Side-chain preferences of a nanobody modelled against a RiboL-PSP-HEPN domain

The target was a RiboL-PSP-HEPN domain-containing protein from Rhodobacterales, and the sequence used may represent a single domain of it.

Target sequence: MFSVTIVATYESIIKETLIEYAGRFHSKYQSHVEGDFSKMNARISLDNLKAYSIQFGLAPWRDADAPRNATTFHKVLHLDRPIIERRFRKDLAASYGNLFRWRNDYAHERTASTTFGEVYESHRVGQYVIRAFVKAFEQG

The site lay on helices and drew on three stretches of the target chain. Phe2, Ile6, Thr9, Tyr10 and Ile13 came from near the N-terminus, and Ile83, Ile84, Arg87 and Phe88 from the middle. The C-terminal stretch supplied Phe116, Gly117, Tyr120, His123, Arg124, Gln127, Tyr128, Ile130 and Arg131. The surface thus mixed aromatic and aliphatic side chains with positively charged arginines.

The binder was a 116-residue nanobody (VHH), numbered sequentially along the chain rather than by an antibody scheme.

Starting nanobody sequence: EVQLVESGGGLVQAGGSLRLSCAASGSISSALEVGWYRQAPGKQRVVVASITGFGIPNYSNSVKGRFTISRDNAKNTVYLQMNSLKPEDTAVYYCWLISEDLEDYWGQGTQVTVSS

The predicted pose of the binder on its target:
Amino acid sequence: MFSVTIVATYESIIKETLIEYAGRFHSKYQSHVEGDFSKMNARISLDNLKAYSIQFGLAPWRDADAPRNATTFHKVLHLDRPIIERRFRKDLAASYGNLFRWRNDYAHERTASTTFGEVYESHRVGQYVIRAFVKAFEQG
Amino acid sequence: EVQLVESGGGLVQAGGSLRLSCAASGSISSALEVGWYRQAPGKQRVVVASITGFGIPNYSNSVKGRFTISRDNAKNTVYLQMNSLKPEDTAVYYCWLISEDLEDYWGQGTQVTVSS
């Protein structure tokens, strides 16, 4: 139940972030992005977010050891991840991904074996993926 | 530095209600999480309720259905509505906040006493 609400909140924030960013350049581009998201439920896996950062043209991460095609979103996430994981003692990527798995389990089988406490703790950590995305796009 | 000031505690009869308030010196909309812990005499401080910056609330099992956390970002205030109070709810209630920089801030606490 709460995983559905959390994921919907994350999806809304991601859509708003991309639409707002596109609007900095031209209102026609903003309308195009709005149209794209109105026609589909945006996939917002960590890989999808990384792909959006490339697609929308965020500045590249230029350090010599940076991953290929990495953007400032990849850099922000890279820098924040160890701090967040130490603070909460949970894996960031797993926490983020579990929310979607639990949302999907509930929608498909209604018998997902998770507690509200586990969903809440995963949100406490997984929200940092969303915050990093917003931060990267605000800087760009 | 965020300062947190609790109010609204007091003595109340079992079955009664209280509303706690916590005023923050900084914006709570940017905070990662705000909420309430309580500490009964001789016991550890434990979470009662919390709410993330995205508006997602969490409650301990002992208060679900009786307590409601809410926030007013314009007033930089978080509230705890406590209904159907029981003697076991007697504790010092602490407002708590995690900033976006991952710093913890605590209020000084407000006493809640529930008489039978």
């Amino acid at each position: 139940m709460f995983s559905v609400t959390i994921v919907a909140t994350y999806e809304s924030i991601i859509k708003e972030t991309l639409i707002e960013y596109a609007g900095r350049f031209h209102s026609k581009y903003q309308s195009h992005v709005e149209g794209d998201f109105s026609k589909m439920n945006a996939r917002i896996s960590l890989d999808n977010l990384k792909a959006y950062s490339i697609q929308f043209g965020l500045a590249p991460w230029r350090d010599a050891d940076a991953p290929r095609n990495a953007t400032t979103f990849h850099k922000v996430l890279h820098l924040d991840r160890p701090i967040i994981e130490r603070r909460f003692r949970k894996d960031l990527a797993a926490s983020y991904g579990n929310l979607f798995r639990w949302r999907n389990d509930y929608a498909h089988e209604r018998t997902a074996s998770t507690t509200f406490g586990e969903v809440y703790e995963s949100h406490r950590v997984g929200q940092y993926v969303i915050r990093a995305f917003v931060k990267a796009f605000e800087q760009g | 530095e965020v300062q947190l000031v609790e109010s609204g505690g007091g003595l109340v009869q079992a079955g009664g209600s209280l509303r706690l308030s916590c005023a923050a010196s900084g914006s709570i909309s940017s905070a990662l999480e705000v909420g309430w812990y309580r500490q009964a005499p001789g016991k550890q401080r434990v979470v009662v309720a919390s709410i993330t910056g995205f508006g997602i609330p969490n409650y301990s099992n002992s208060v679900k259905g009786r307590f409601t956390i809410s926030r007013d970002n314009a007033k930089n205030t978080v509230y705890l509505q406590m209904n159907s109070l029981k003697p076991e709810d007697t504790a010092v209630y602490y407002c708590w906040l995690i900033s976006e920089d991952l710093e913890d801030y605590w209020g000084q606490g407000t006493q809640v006493t529930v008489s039978s």

All structures and binding outcomes described here were computed predictions, and none was measured experimentally. In each round, a script mutated the baseline, meaning the best design up to that point. Every mutation was in the nanobody.

1. The first mutation was N58F in CDR2, where Asn58 lay against target Phe116 and Tyr120. Its predicted binding placed the variant above the starting design, and it became the baseline. Phe58 kept the contact with Tyr120 but not with Phe116, while binder Leu102 lost contact with target Tyr128. An aromatic ring may have suited the neighbouring tyrosine better than a polar amide, which is costly to remove from water.

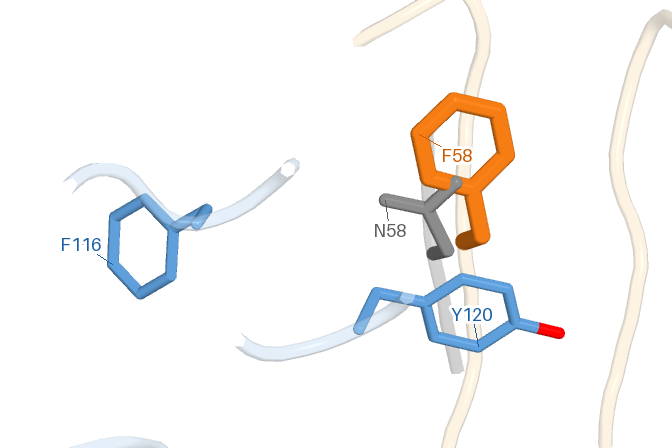
N58F is shown with target Phe116 and Tyr120, with the old side chain in gray, the new one in orange and target residues in blue. The close-ups each come from a single predicted structure, whose polar contacts are dashed; a bond that most other predictions lack is treated as absent in the text.

2. D104E lengthened CDR3 residue Asp104, which formed a salt bridge with target Arg87. The baseline was predicted to remain the better binder and was retained. The variant could not be placed on the target reliably, so the fate of the salt bridge was unknown. Since the charge was conserved, the extra length or flexibility of glutamate was the likelier cause.

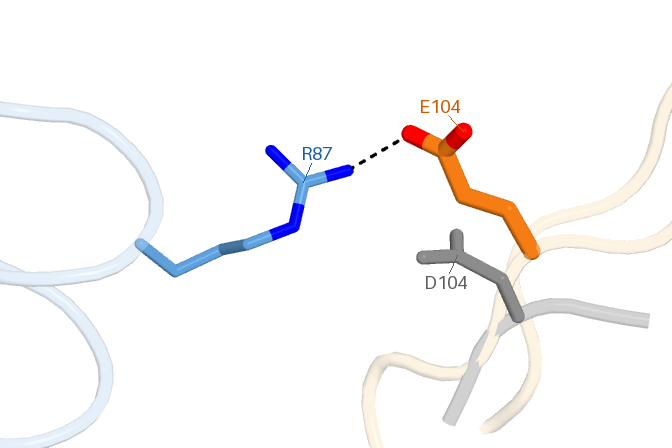
D104E is shown with target Arg87.

3. This round combined T52N in CDR2 with E100R in CDR3. Thr52 rested against target Tyr120 and His123 and hydrogen-bonded to the latter, whereas Glu100 only grazed target Arg131. Predicted binding came out far weaker than for the baseline, and both mutations were discarded. No dependable arrangement of the complex emerged. Asparagine may have disturbed the fit at His123, or the new arginine may have been repelled by Arg131, but the two effects could not be separated.

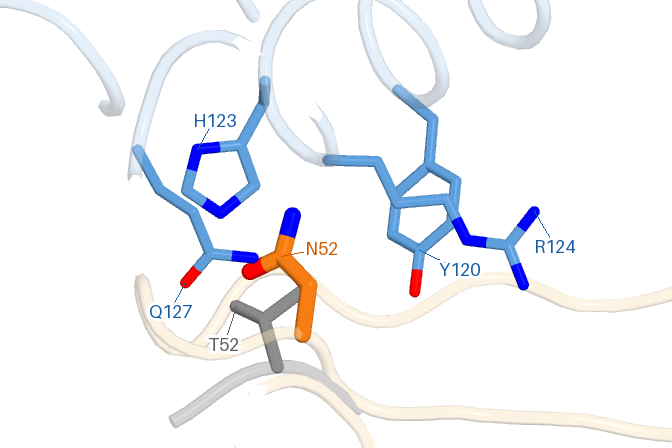
T52N is overlaid on the baseline complex with target Tyr120, His123, Arg124 and Gln127.

4. I56W and F58I were introduced together in CDR2. Ile56 contacted target Phe2, Ile6 and His123, and Phe58 contacted target Tyr120. In predicted binding, the variant was severely impaired, and it was dropped. Its position on the target was too uncertain for contacts to be assigned. Tryptophan might have been too bulky for the space isoleucine occupied, and the ring beside Tyr120 had also been removed; either could have contributed.

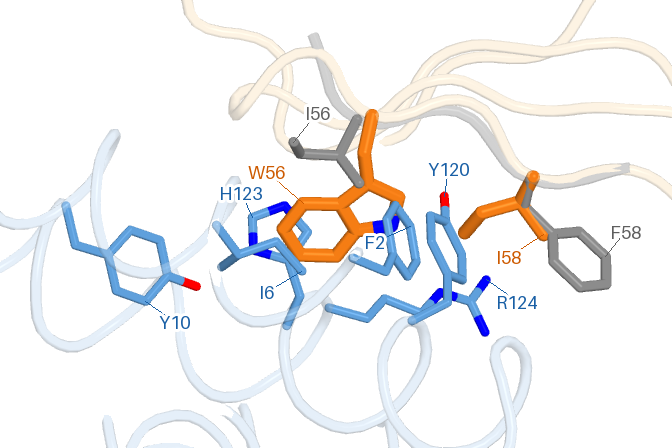
I56W and F58I are overlaid on the baseline complex with target Phe2, Ile6, Tyr10, Tyr120, His123 and Arg124.

5. L32V shortened CDR1 residue Leu32, which in the baseline leaned on target Arg131. The prediction placed this variant above the baseline, and the mutation was carried forward. Val32 met target Tyr128 instead, and binder Leu102 lost a contact with target Ile84. The compact side chain may have fitted more easily against this helix, although the contacts alone did not explain the gain.

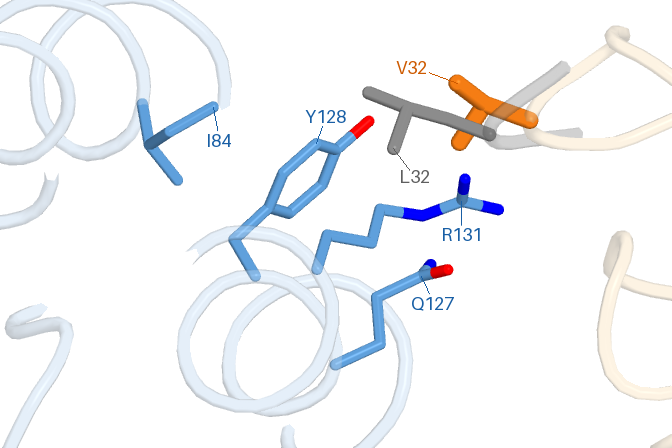
L32V is shown with target Ile84, Gln127, Tyr128 and Arg131.

6. D104E was tried again, now alongside Val32, with Asp104 still paired with target Arg87. The baseline was expected to bind better and stayed in place. This time the model showed Glu104 preserving the salt bridge, and binder Leu102 gained contact with target Tyr128. No lost contact accounted for the decline. Taken with round 2, the result suggested that the shorter aspartate held its charge in place with less strain or less loss of mobility.

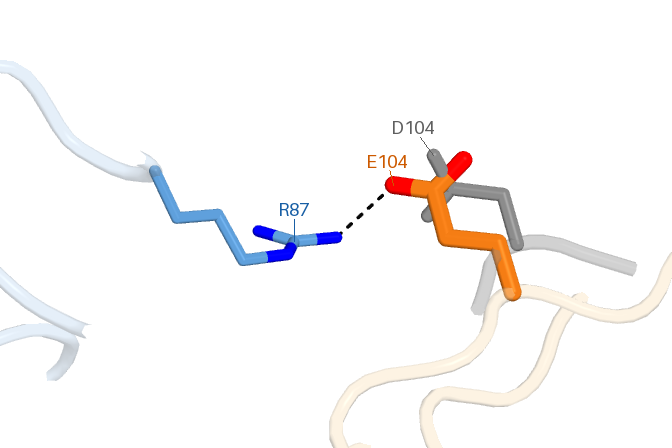
D104E is shown with target Arg87.

7. G53S in CDR2 was paired with I98P in CDR3. Gly53 lay at the edge of contact with target Arg131, and Ile98 brushed target Arg87 and Arg124. Computed binding came out much weaker than for the baseline, and neither mutation was kept. The complex could not be modelled with confidence. Both changes could have affected the backbone, since glycine permits conformations that serine disfavors and proline restricts the chain.

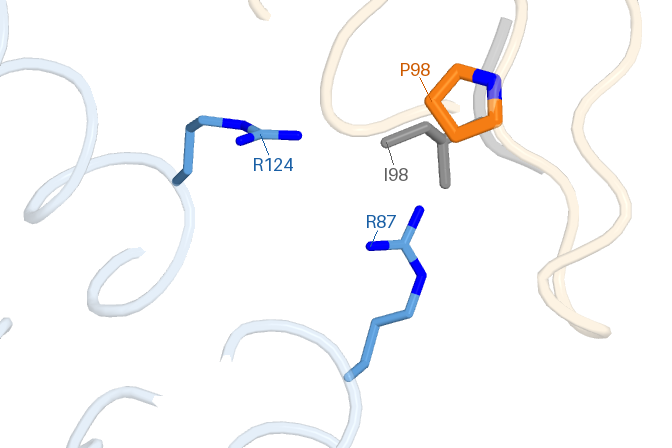
I98P is overlaid on the baseline complex with target Arg87 and Arg124.

8. I98P was then made alone, replacing the isoleucine that lightly contacted target Arg87 and Arg124. Predicted binding was greatly impaired, and the baseline stood. Again there was no reliable placement. Proline was therefore sufficient for a large loss, while the effect of G53S remained unknown. Because Ile98 made so little contact, proline, which lacks a backbone amide hydrogen, probably acted by distorting the base of CDR3.

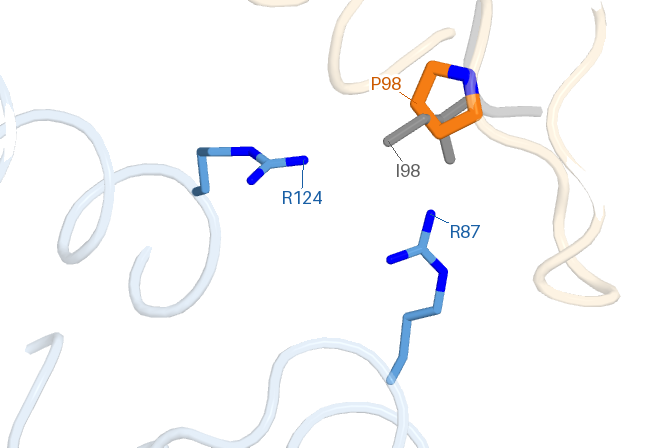
I98P, as a single mutation, is overlaid on the baseline complex with target Arg87 and Arg124.

9. S50N in CDR2 was combined with I98L in CDR3. Ser50 hydrogen-bonded to target Tyr120, and Ile98 skirted target Arg87 and Arg124. Computed binding put the variant ahead of the baseline, and both mutations were adopted. Asn50 lost the hydrogen bond and remained only in slight contact with Tyr120. Leu98 lightly touched target Arg87 and Phe88, and binder Ile56 gained contact with Tyr120. Better nonpolar packing may have outweighed the lost bond, but neither mutation could be credited individually.

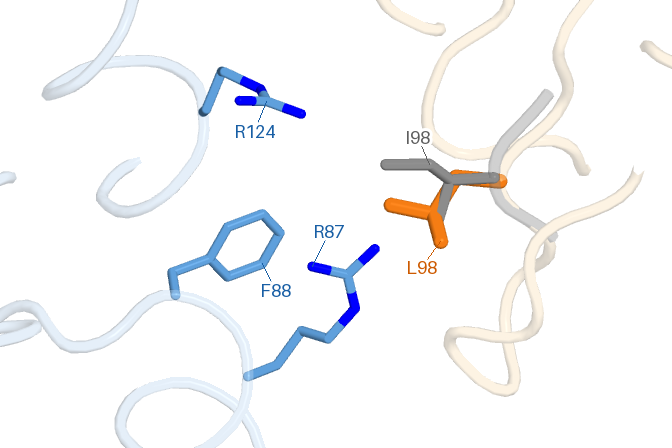
I98L is shown with target Arg87, Phe88 and Arg124.

10. This round joined F54L in CDR2 with L102T in CDR3. Phe54 was surrounded by target Thr9, Tyr10, Ile13, His123, Gln127, Ile130 and Arg131, and Leu102 lay along target Arg87. The variant was predicted roughly to match the baseline, which was retained. Leu54 gave up Thr9 and Arg131 but held the rest of the pocket. Thr102 stayed against Arg87 and added a backbone hydrogen bond to it, while binder Thr52 gained contact with Gln127. Both mutations may have been neutral, or a loss at one may have offset a gain at the other.

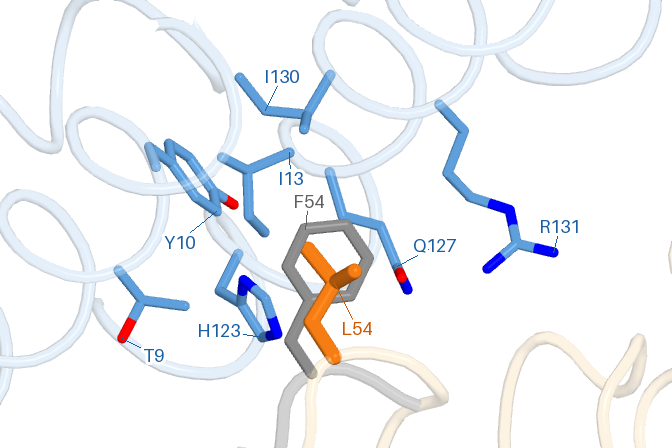
F54L is shown with target Thr9, Tyr10, Ile13, His123, Gln127, Ile130 and Arg131.

11. V32I in CDR1 was made together with I56L in CDR2. Val32 touched target Tyr128, and Ile56 touched target Ile6, Tyr120 and His123. Modelled binding came out weaker than for the baseline, and the pair was set aside. Ile32 reached Arg131 as well as Tyr128, Leu56 exchanged Tyr120 for Phe2, and binder Phe54 lost contact with target Ile130. These small changes in size and branching may have shifted CDR2 in its pocket, although the responsible mutation was not identified.

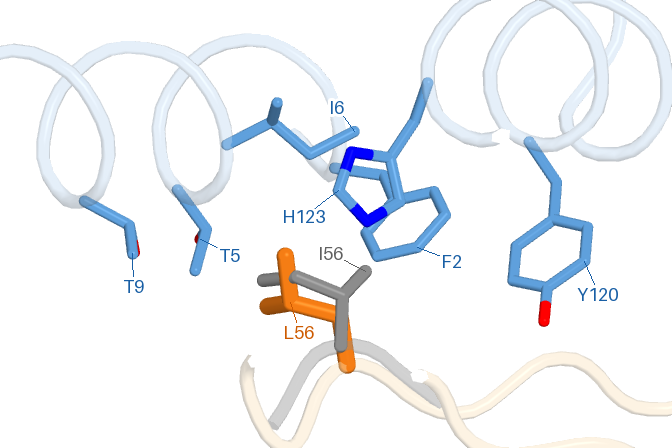
I56L is shown with target Phe2, Thr5, Ile6, Thr9, Tyr120 and His123.

12. V32L restored the original leucine in place of the valine beside target Tyr128. Binding was predicted to be impaired, so Val32 was kept. Leu32 contacted both Tyr128 and Arg131, but binder Ile56 lost contact with target Tyr120. In agreement with rounds 5 and 11, a larger residue here may have hindered the seating of the rest of the interface, even while making more contact itself.

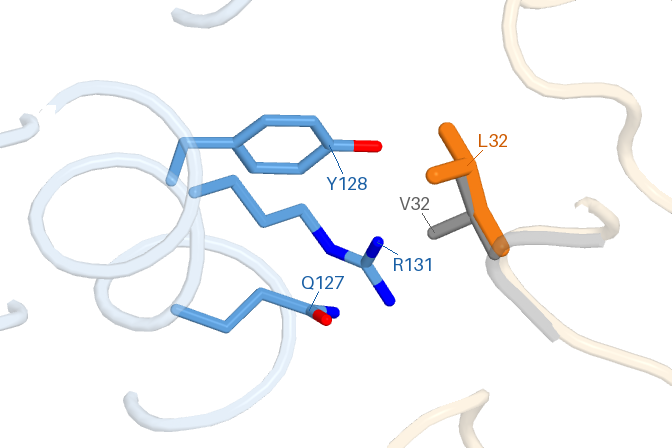
V32L is shown with target Gln127, Tyr128 and Arg131.

13. E33Q replaced a carboxylate with an amide in CDR1. Glu33 lay against target Tyr120 and Arg124, forming a hydrogen bond with the former and a salt bridge with the latter. The prediction placed the variant far below the baseline, and it was discarded. No trustworthy binding geometry was obtained. Glutamine is close to glutamate in size and can still form hydrogen bonds, so the missing negative charge opposite Arg124 was the most plausible cause.

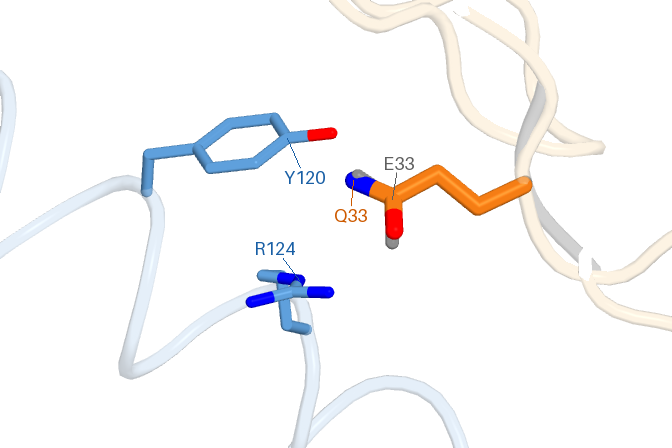
E33Q is overlaid on the baseline complex with target Tyr120 and Arg124.

14. P57I altered CDR2 residue Pro57, which had only marginal contact with target Phe116 and Tyr120. The variant was predicted to outperform the baseline and replaced it. Ile57 was similarly peripheral, just reaching target Phe2 and Tyr120, so direct contacts did little to explain the improvement. Removing the proline constraint may have allowed the flanking Ile56 and Phe58 to settle more favorably.

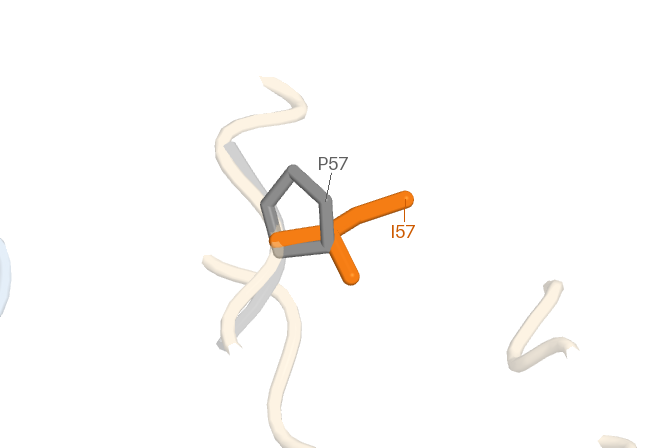
P57I is shown with no target residue close enough to be drawn.

15. L102I changed the branching of CDR3 residue Leu102, which rested against target Arg87. Predicted binding came out about equal to that of the baseline, which was left unchanged. Ile102 contacted target Ile84 and Tyr128 in addition to Arg87, and binder Val32 gained contact with target Arg131. These additions brought no evident benefit, suggesting, with round 10, that the position tolerated several side-chain shapes.

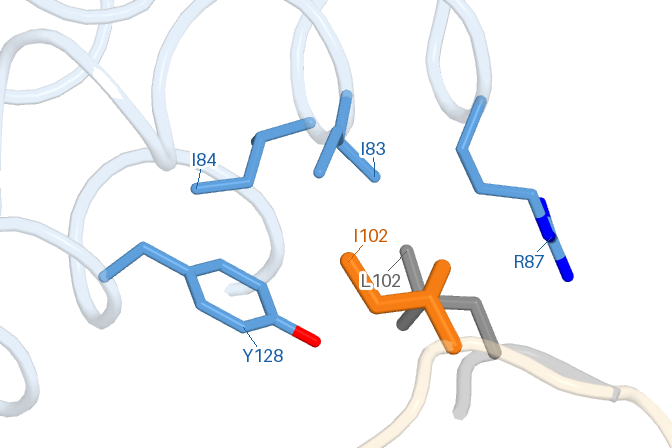
L102I is shown with target Ile83, Ile84, Arg87 and Tyr128.

The best design overall came from round 14 and carried L32V, S50N, P57I, N58F and I98L. It was predicted to bind far better than the starting nanobody, although confidence in its modelled interface was only moderate.

Final nanobody sequence: EVQLVESGGGLVQAGGSLRLSCAASGSISSAVEVGWYRQAPGKQRVVVANITGFGIIFYSNSVKGRFTISRDNAKNTVYLQMNSLKPEDTAVYYCWLLSEDLEDYWGQGTQVTVSS

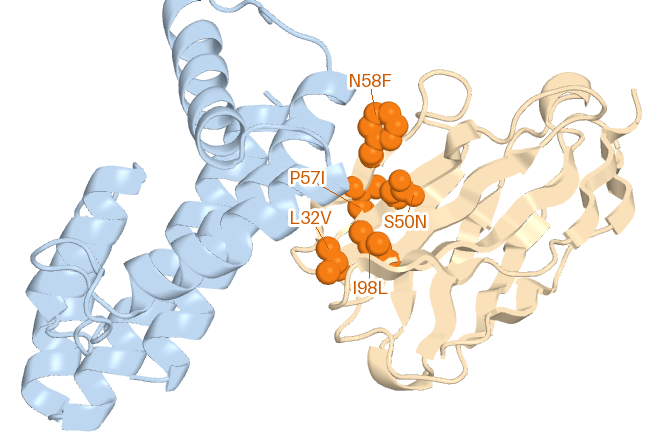
The final complex is shown with the target in pale blue, the nanobody in pale orange and the side chains that differ from the start as orange spheres.

Taken together, the predictions favored a binder that combined two acidic contacts with closely fitted hydrophobic residues. Glutamate was preferred at binder position 33, facing target Arg124 and Tyr120, and aspartate at position 104, facing Arg87. CDR2 carried most of the packing. Thr52 hydrogen-bonded to target His123, Phe54 filled the pocket around Tyr10, Ile13 and Ile130, Ile56 bridged the N-terminal helix to Tyr120 and His123, and Phe58 lay against Gly117 and Tyr120. A small valine was favored at binder position 32, beside target Tyr128, and isoleucine was preferred to proline at 57. Asn50, by target Tyr120, and Leu98, by target Phe88, were supported only as a pair, while position 102 appeared permissive.

The predictions argued against neutralizing binder Glu33, lengthening Asp104, enlarging Val32 or placing proline at position 98. The combinations T52N with E100R and I56W with F58I were also strongly disfavored, though their individual effects were unresolved. At this site, charge, side-chain size and backbone freedom appeared to guide predicted binding better than the sheer extent of contact.